The binder covers a helical face of the Streptococcus transposase IS110-like N-terminal domain-containing protein, where a row of arginines runs beside a hydrophobic patch.

The target sequence is MEVMIETCCGIDVHQKSIVCCILDGPLDTNKPKKIQKKFGTTTVALRNALDWLVENHVTHVFFESTGQYWLPLFNIFSDSDLVLVLANPQHIKNVPGRKTDMKDAEWIAQLGRCGLIEPSYIPAPEVVQLRLLTRRMRSYKQRQTQVKNEIHNLLQRANIKLTSYLSDVFSKTGQALLKLFINGETINVDSVIPCIQKRVKASPEELVEAMEGKLSLEDRFLLDQSLEECQMYQELIEKLTDEIQHYIEKEFP

The starting design, a 90-residue minibinder, is EKKDKKLKFIIIMILANLNQPITAKKLEKLMKAYKKGKKALKKLLKKEYKKSKKNGDDYDDFDNDDDFLDFLNDDFDDDFFDDDDDDDDE

Computed backbone of the complex, before any changes:
């Protein structure tokens, strides 16, 4: 096997520790010097590991990790001139000659030293931050959908047929009509007419018929709480969307 | 112009969640695809997602193709592409 790197480190990343193996030797040797050390994963411990790598003249770091435990290590080590390579897990599984009882850090270093590690894509820091923001927005949208489904289930059990006449029960018209229930107002043409927006095709009489059902006092309480929760998620989504737009304008001009 | 800015915003949010670099060339290609309609854009984004899966990713939070499709549909179907939607009450 051809040696490609004189001084490299293989790192096996775990939740509470990292195991490091430095291989150091000229390109024409199969017997490099081996130095192994274990570090914790606190910020101070990872900075100590970085200092140790620099002191030993390491140029390349190859690491393998379960989950995302590698990310703090990558962020801290990126403040250096080190070449950082996250091993591609699909490729490294298929490399012949993997020893079953071998320490993973030494194996990673041996593969890296010989140019046999195919890298994984590592997103830039601004992309990582954008992912976090967009995934939080997705989570809020999913939670809001769950609340809307609970309201639909409540209305269905009460035989309230607003979906027969409104495409969106959570429109301005729909919410105004639901508030009539919450406020304990009588449902008739006179109370329904002020709730109706211009585009609603249903007549006030049809809406009154659709709203005839059995809502207990407890159902009205839960409906009120659920509408408040739905509005809360809407406001969170709007604020987060504005933050994401600002972030994109700043980082991706 | 304002519509193009919103389109860029949505595409960048989606591309940030793929296992590949965001490039100006790819962004331009995807924005041009929207001129052929939302469906054409979705088709290209599905291709980009499938291509990015080959980059070997412990960092990817999508469990399968359906999880990505749900993510994609949430962004496209909810807000951005209904510029004519003035429905307060449908």

The binder's first helix lays F9, I12, M13 and A16 against the patch, which includes target L130, M137, I244, I248 and F252. Binder aspartates pair with target R135 and R138. Structures are predicted here, and each effect on binding is a computed judgment of the modelled interface, with nothing measured.

Each mutant is compared with the baseline, the best design so far. Substitutions are always in the binder, and residues numbered above 90 always belong to the target.

## Positions 56, 71 and 89

Does G56->Y + F71->E + D89->E improve predicted affinity? No, it is far poorer, and the baseline stays. The mutant has no reliable pose. In the baseline, F71 lies against R138, D89 rests on T173, Q197 and V200, and G56 only grazes the target. Losing the ring beside R138 may hurt, but the three effects cannot be separated.

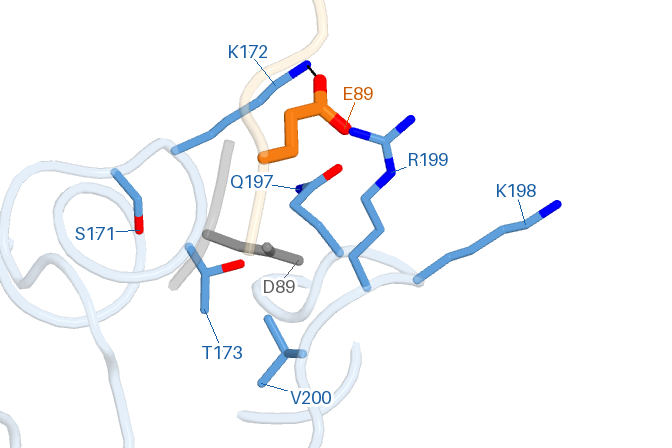
D89->E near target T173, Q197 and V200, with the old side chain gray, the new one orange and the target blue. In every panel, a dashed line is a polar contact in that particular model; some don't hold up in repeat predictions, and the text doesn't count them.

## Positions 17, 57 and 71

Would N17->M + D57->P + F71->W be expected to lose grip? No, its predicted grip tightens, and it becomes the baseline. In a shifted pose, M17 packs against T134 and R135, where asparagine made hydrogen bonds, and its backbone bonds to R131. W71 keeps the contact with R138 and also reaches T134. Position 57 has no steady contact either way. The larger side chains plausibly help by covering threonine's methyl group and the arginines' hydrocarbon stems.

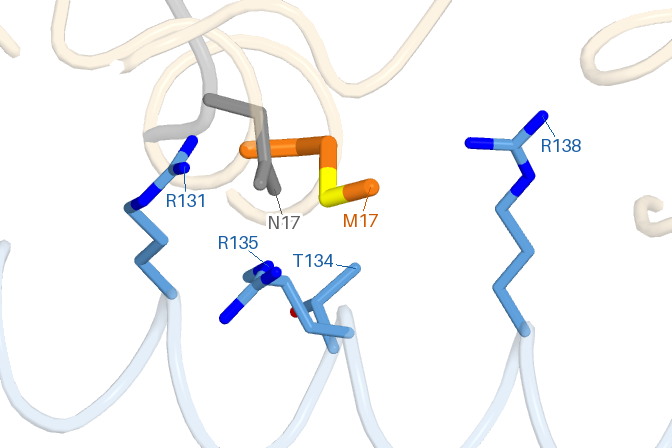
N17->M among target R131, T134, R135 and R138.

## Positions 13, 16 and 59

Does M13->V + A16->D + Y59->T make a weaker predicted binder? Yes, much weaker, with no dependable pose, so it is dropped. Baseline M13 reaches T134, M137 and I244, A16 sits against L130, and Y59 hardly touches the target. Valine may be too short, and aspartate would put a charge against a leucine.

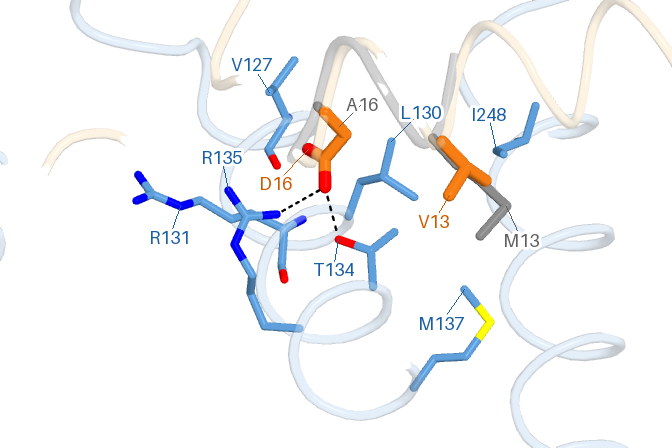
A16->D and M13->V facing target L130, T134 and M137.

## Positions 12, 21 and 67

Is the predicted effect of I12->V + P21->I + D67->E on affinity positive, negative or null? Negative, so the baseline holds. The partners stay the same: V12 touches I248 and F252, I21 touches Y121, and E67 keeps the salt bridge to R138. Valine may fill the patch less fully, but the contacts do not explain the loss.

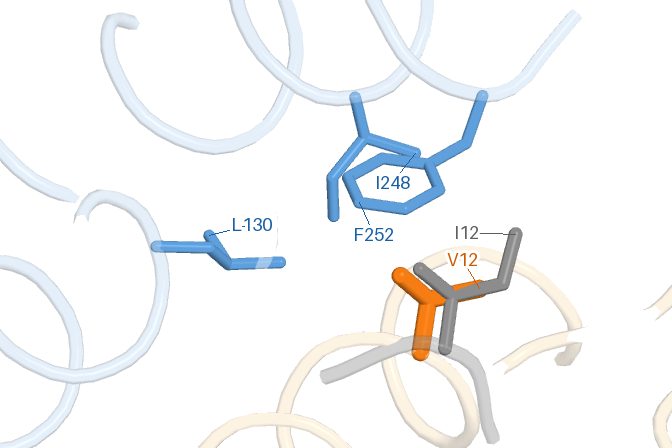
I12->V beside target L130, I248 and F252.

## Positions 9, 17 and 54

How does predicted binding fare with F9->M + M17->A + K54->Y? It is impaired, and the mutant is set aside. M9 keeps Q245 and I248 but loses E249, while A17 no longer packs on R135. Y54 finds Y121 and P123, yet the pose shifts and binder D61 loses its salt bridges to R131 and R135. The weakened hold on the arginines may outweigh the new packing.

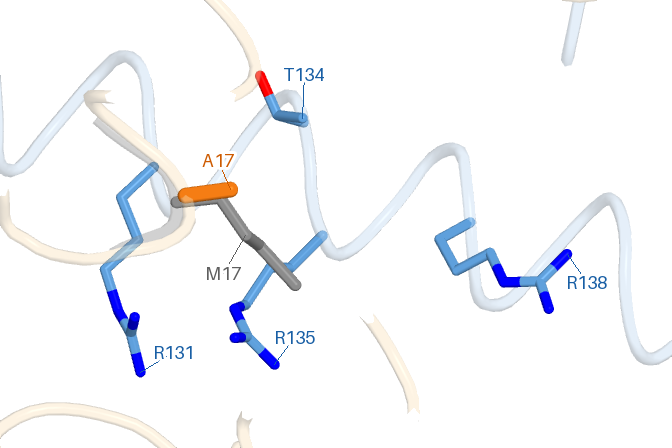
M17->A near target R131, T134 and R135.

## Positions 8, 13 and 61

Should we keep or toss K8->L + M13->R + D61->R? Toss it, as predicted binding worsens sharply. R13 touches I244 and I248 but gives up T134 and M137. R61 forfeits the salt bridges to R131 and R135 and the backbone bond to R138. Position 8 goes from marginal contact to nothing steady. Positive charge probably suits neither the hydrophobic patch nor the arginine row.

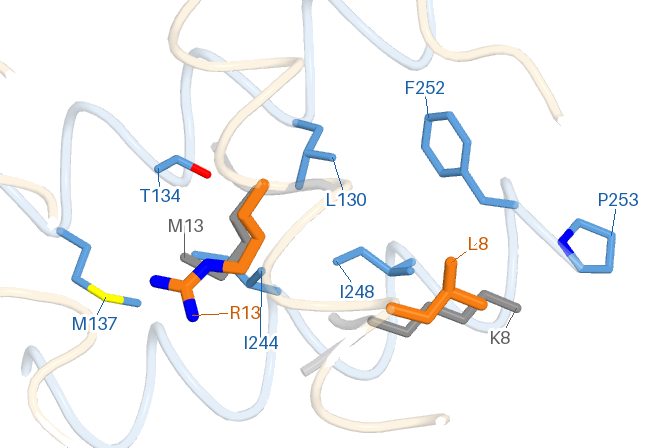
M13->R and K8->L with target M137, I244, I248 and F252.

## Positions 20, 21 and 75

Does Q20->A + P21->L + D75->E give better predicted affinity? No, poorer, and the baseline stands. Position 20 remains peripheral, L21 touches Y121 as proline did, and E75 forms a salt bridge with K141 in place of packing and a backbone hydrogen bond. However, the pose moves and binder W71 loses T134, which may cost more than the new charge pair returns.

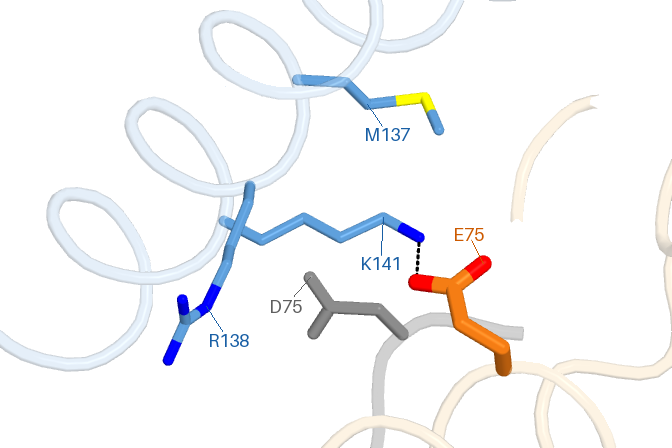
D75->E near target R138 and K141.

## Positions 22, 58 and 71

Would I22->E + D58->P + W71->I loosen the modelled grip? Yes, greatly, and with no credible pose it is discarded. Baseline I22 packs against V127 and F252, an unlikely home for a charge. Proline cannot reproduce D58's side-chain hydrogen bond to the backbone of target G67, and isoleucine lacks W71's broad face. Any of these could contribute.

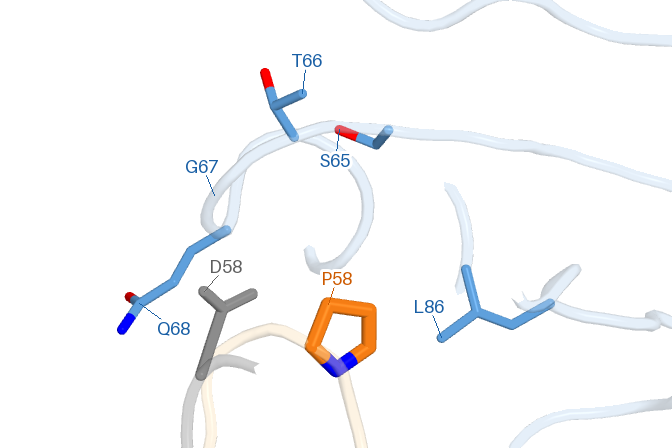
D58->P beside target S65, T66 and G67.

## Positions 57, 58 and 67

Does P57->F + D58->G + D67->E weaken predicted binding? No, it is about unchanged, and the baseline remains. F57 gains packing on target S65, W70 and L86, while G58 lets go of target G67, so gain and loss may cancel. E67 again pairs with R138, suggesting that either acid can serve.

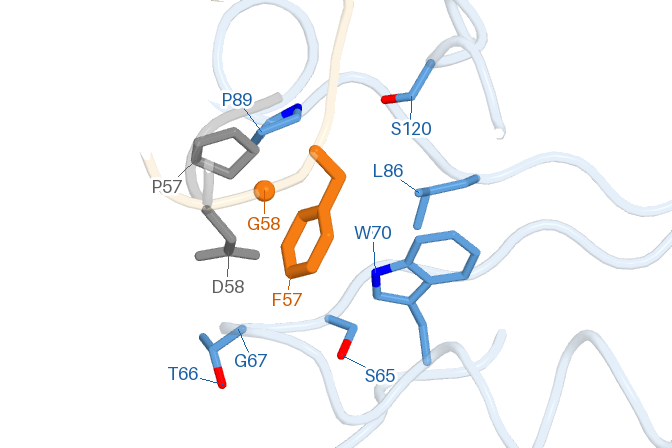
P57->F and D58->G near target S65, G67, W70 and L86, with the old binder laid onto the new pose.

## Positions 55, 58 and 71

Which way does N55->L + D58->N + W71->Y move predicted affinity? Hardly at all, so nothing is carried forward. L55 packs on Y121, which asparagine only brushed, and N58 bonds to the backbone of target S65 as well as G67. Y71 loses T134 but still covers R138, consistent with an aromatic ring suiting this spot.

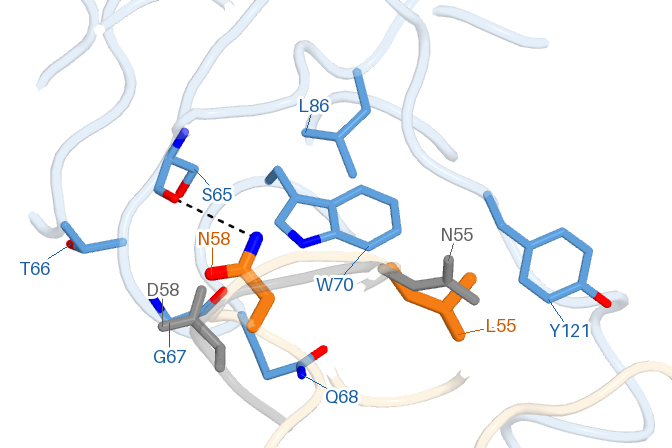
D58->N and N55->L with target S65, G67 and Y121.

## Positions 8, 54 and 61

What does K8->E + K54->R + D61->N do to computed binding? It impairs it, and the baseline is kept. Positions 8 and 54 make little contact before or after. N61 still reaches R131 and R135, but through hydrogen bonds instead of salt bridges. Since its shape is close to aspartate's, the missing charge is a likely cause, though binder K5 also loses its salt bridge to E249.

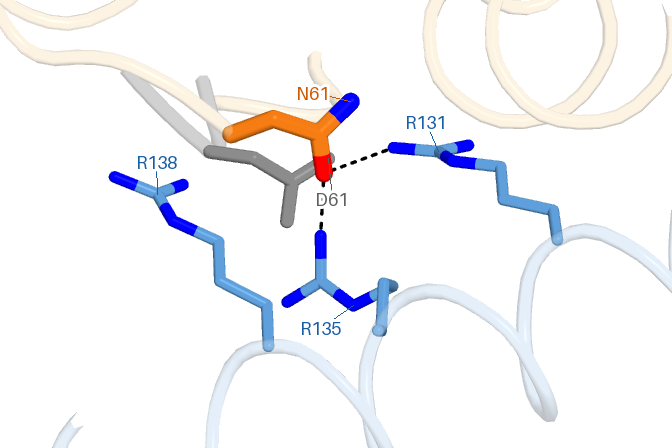
D61->N among target R131, R135 and R138.

## Positions 9, 18 and 75

Is F9->D + L18->K + D75->S one to keep? No, predicted binding is far worse, and no pose is trustworthy. Baseline F9 lies on Q245, I248 and E249, so aspartate would face a hydrophobic side chain and a like charge. Lysine at the lightly touching position 18 would bring positive charge near R131, and serine removes the acid beside K141.

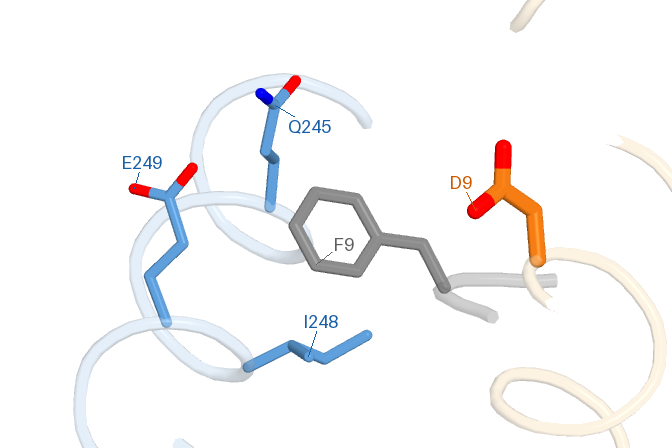
F9->D near target Q245, I248 and E249, with the mutant laid onto the earlier design's pose.

## Positions 16, 19 and 67

Does A16->E + N19->K + D67->W raise predicted affinity? No, it falls steeply, leaving no convincing pose, and the mutant is dropped. Both acids tried against L130 have now appeared in such mutants, though never alone. Lysine replaces an asparagine resting on R131, inviting repulsion, and tryptophan cannot maintain D67's salt bridge to R138.

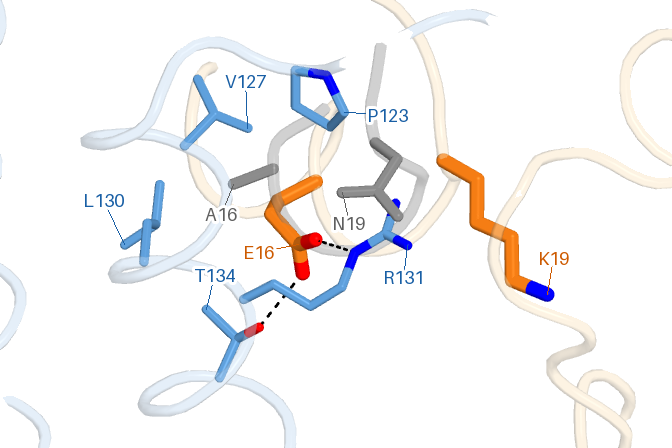
A16->E and N19->K near target L130 and R131.

## Positions 9, 19 and 56

Would F9->L + N19->Q + G56->Y be expected to lose its hold? No, the predicted hold strengthens, and this becomes the baseline. In a shifted pose, L9 keeps Q245 and I248 while releasing E249. The longer Q19 adds a hydrogen bond to R131 and packing on P123. Y56 covers Y121 and P123, where glycine had no steady contact, and binder M17 now reaches R138. The added coverage plausibly drives the gain. G56->Y was also in the first mutant, so its value probably depends on the accompanying changes.

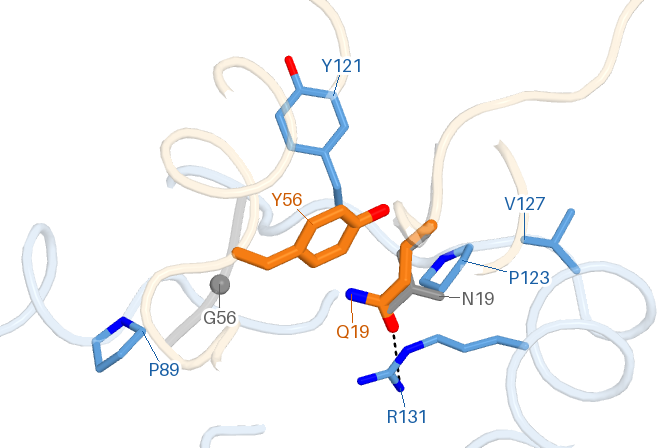
N19->Q and G56->Y with target Y121, P123 and R131.

## What the target wants

The best design carries N17->M + D57->P + F71->W and F9->L + N19->Q + G56->Y. Its modelled interface is confident, and its predicted binding is far better than the start's.

Its sequence is EKKDKKLKLIIIMILAMLQQPITAKKLEKLMKAYKKGKKALKKLLKKEYKKSKKNYPDYDDFDNDDDFLDWLNDDFDDDFFDDDDDDDDE

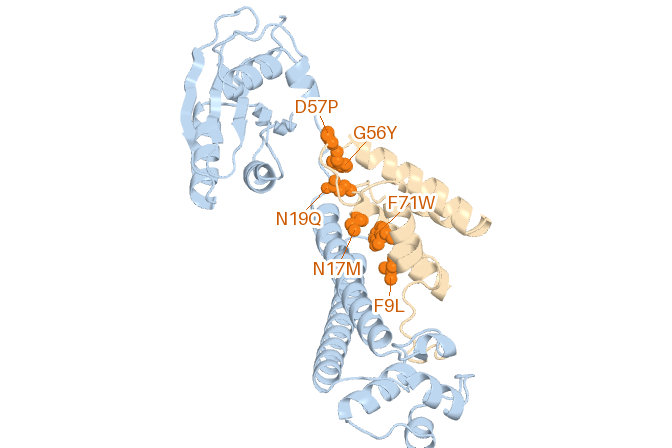
The final complex, with the target pale blue, the binder pale orange and side chains that differ from the start as orange spheres.

Every mutant combines substitutions, so individual preferences remain inferences. On the hydrophobic patch, the predictions favor nonpolar binder residues: leucine or phenylalanine at 9, isoleucine at 12 and 22, methionine at 13 and alanine at 16.

Along the arginine row, they favor both packing and complementary charge: methionine at 17, an aromatic ring at 71, aspartate at 61 and an acid at 67. Glutamine at 19 and tyrosine at 56 extend the interface around target R131, P123 and Y121.

They disfavor charges on the hydrophobic patch, positive residues near the arginines, and loss of the ring at 71 or the acid at 61.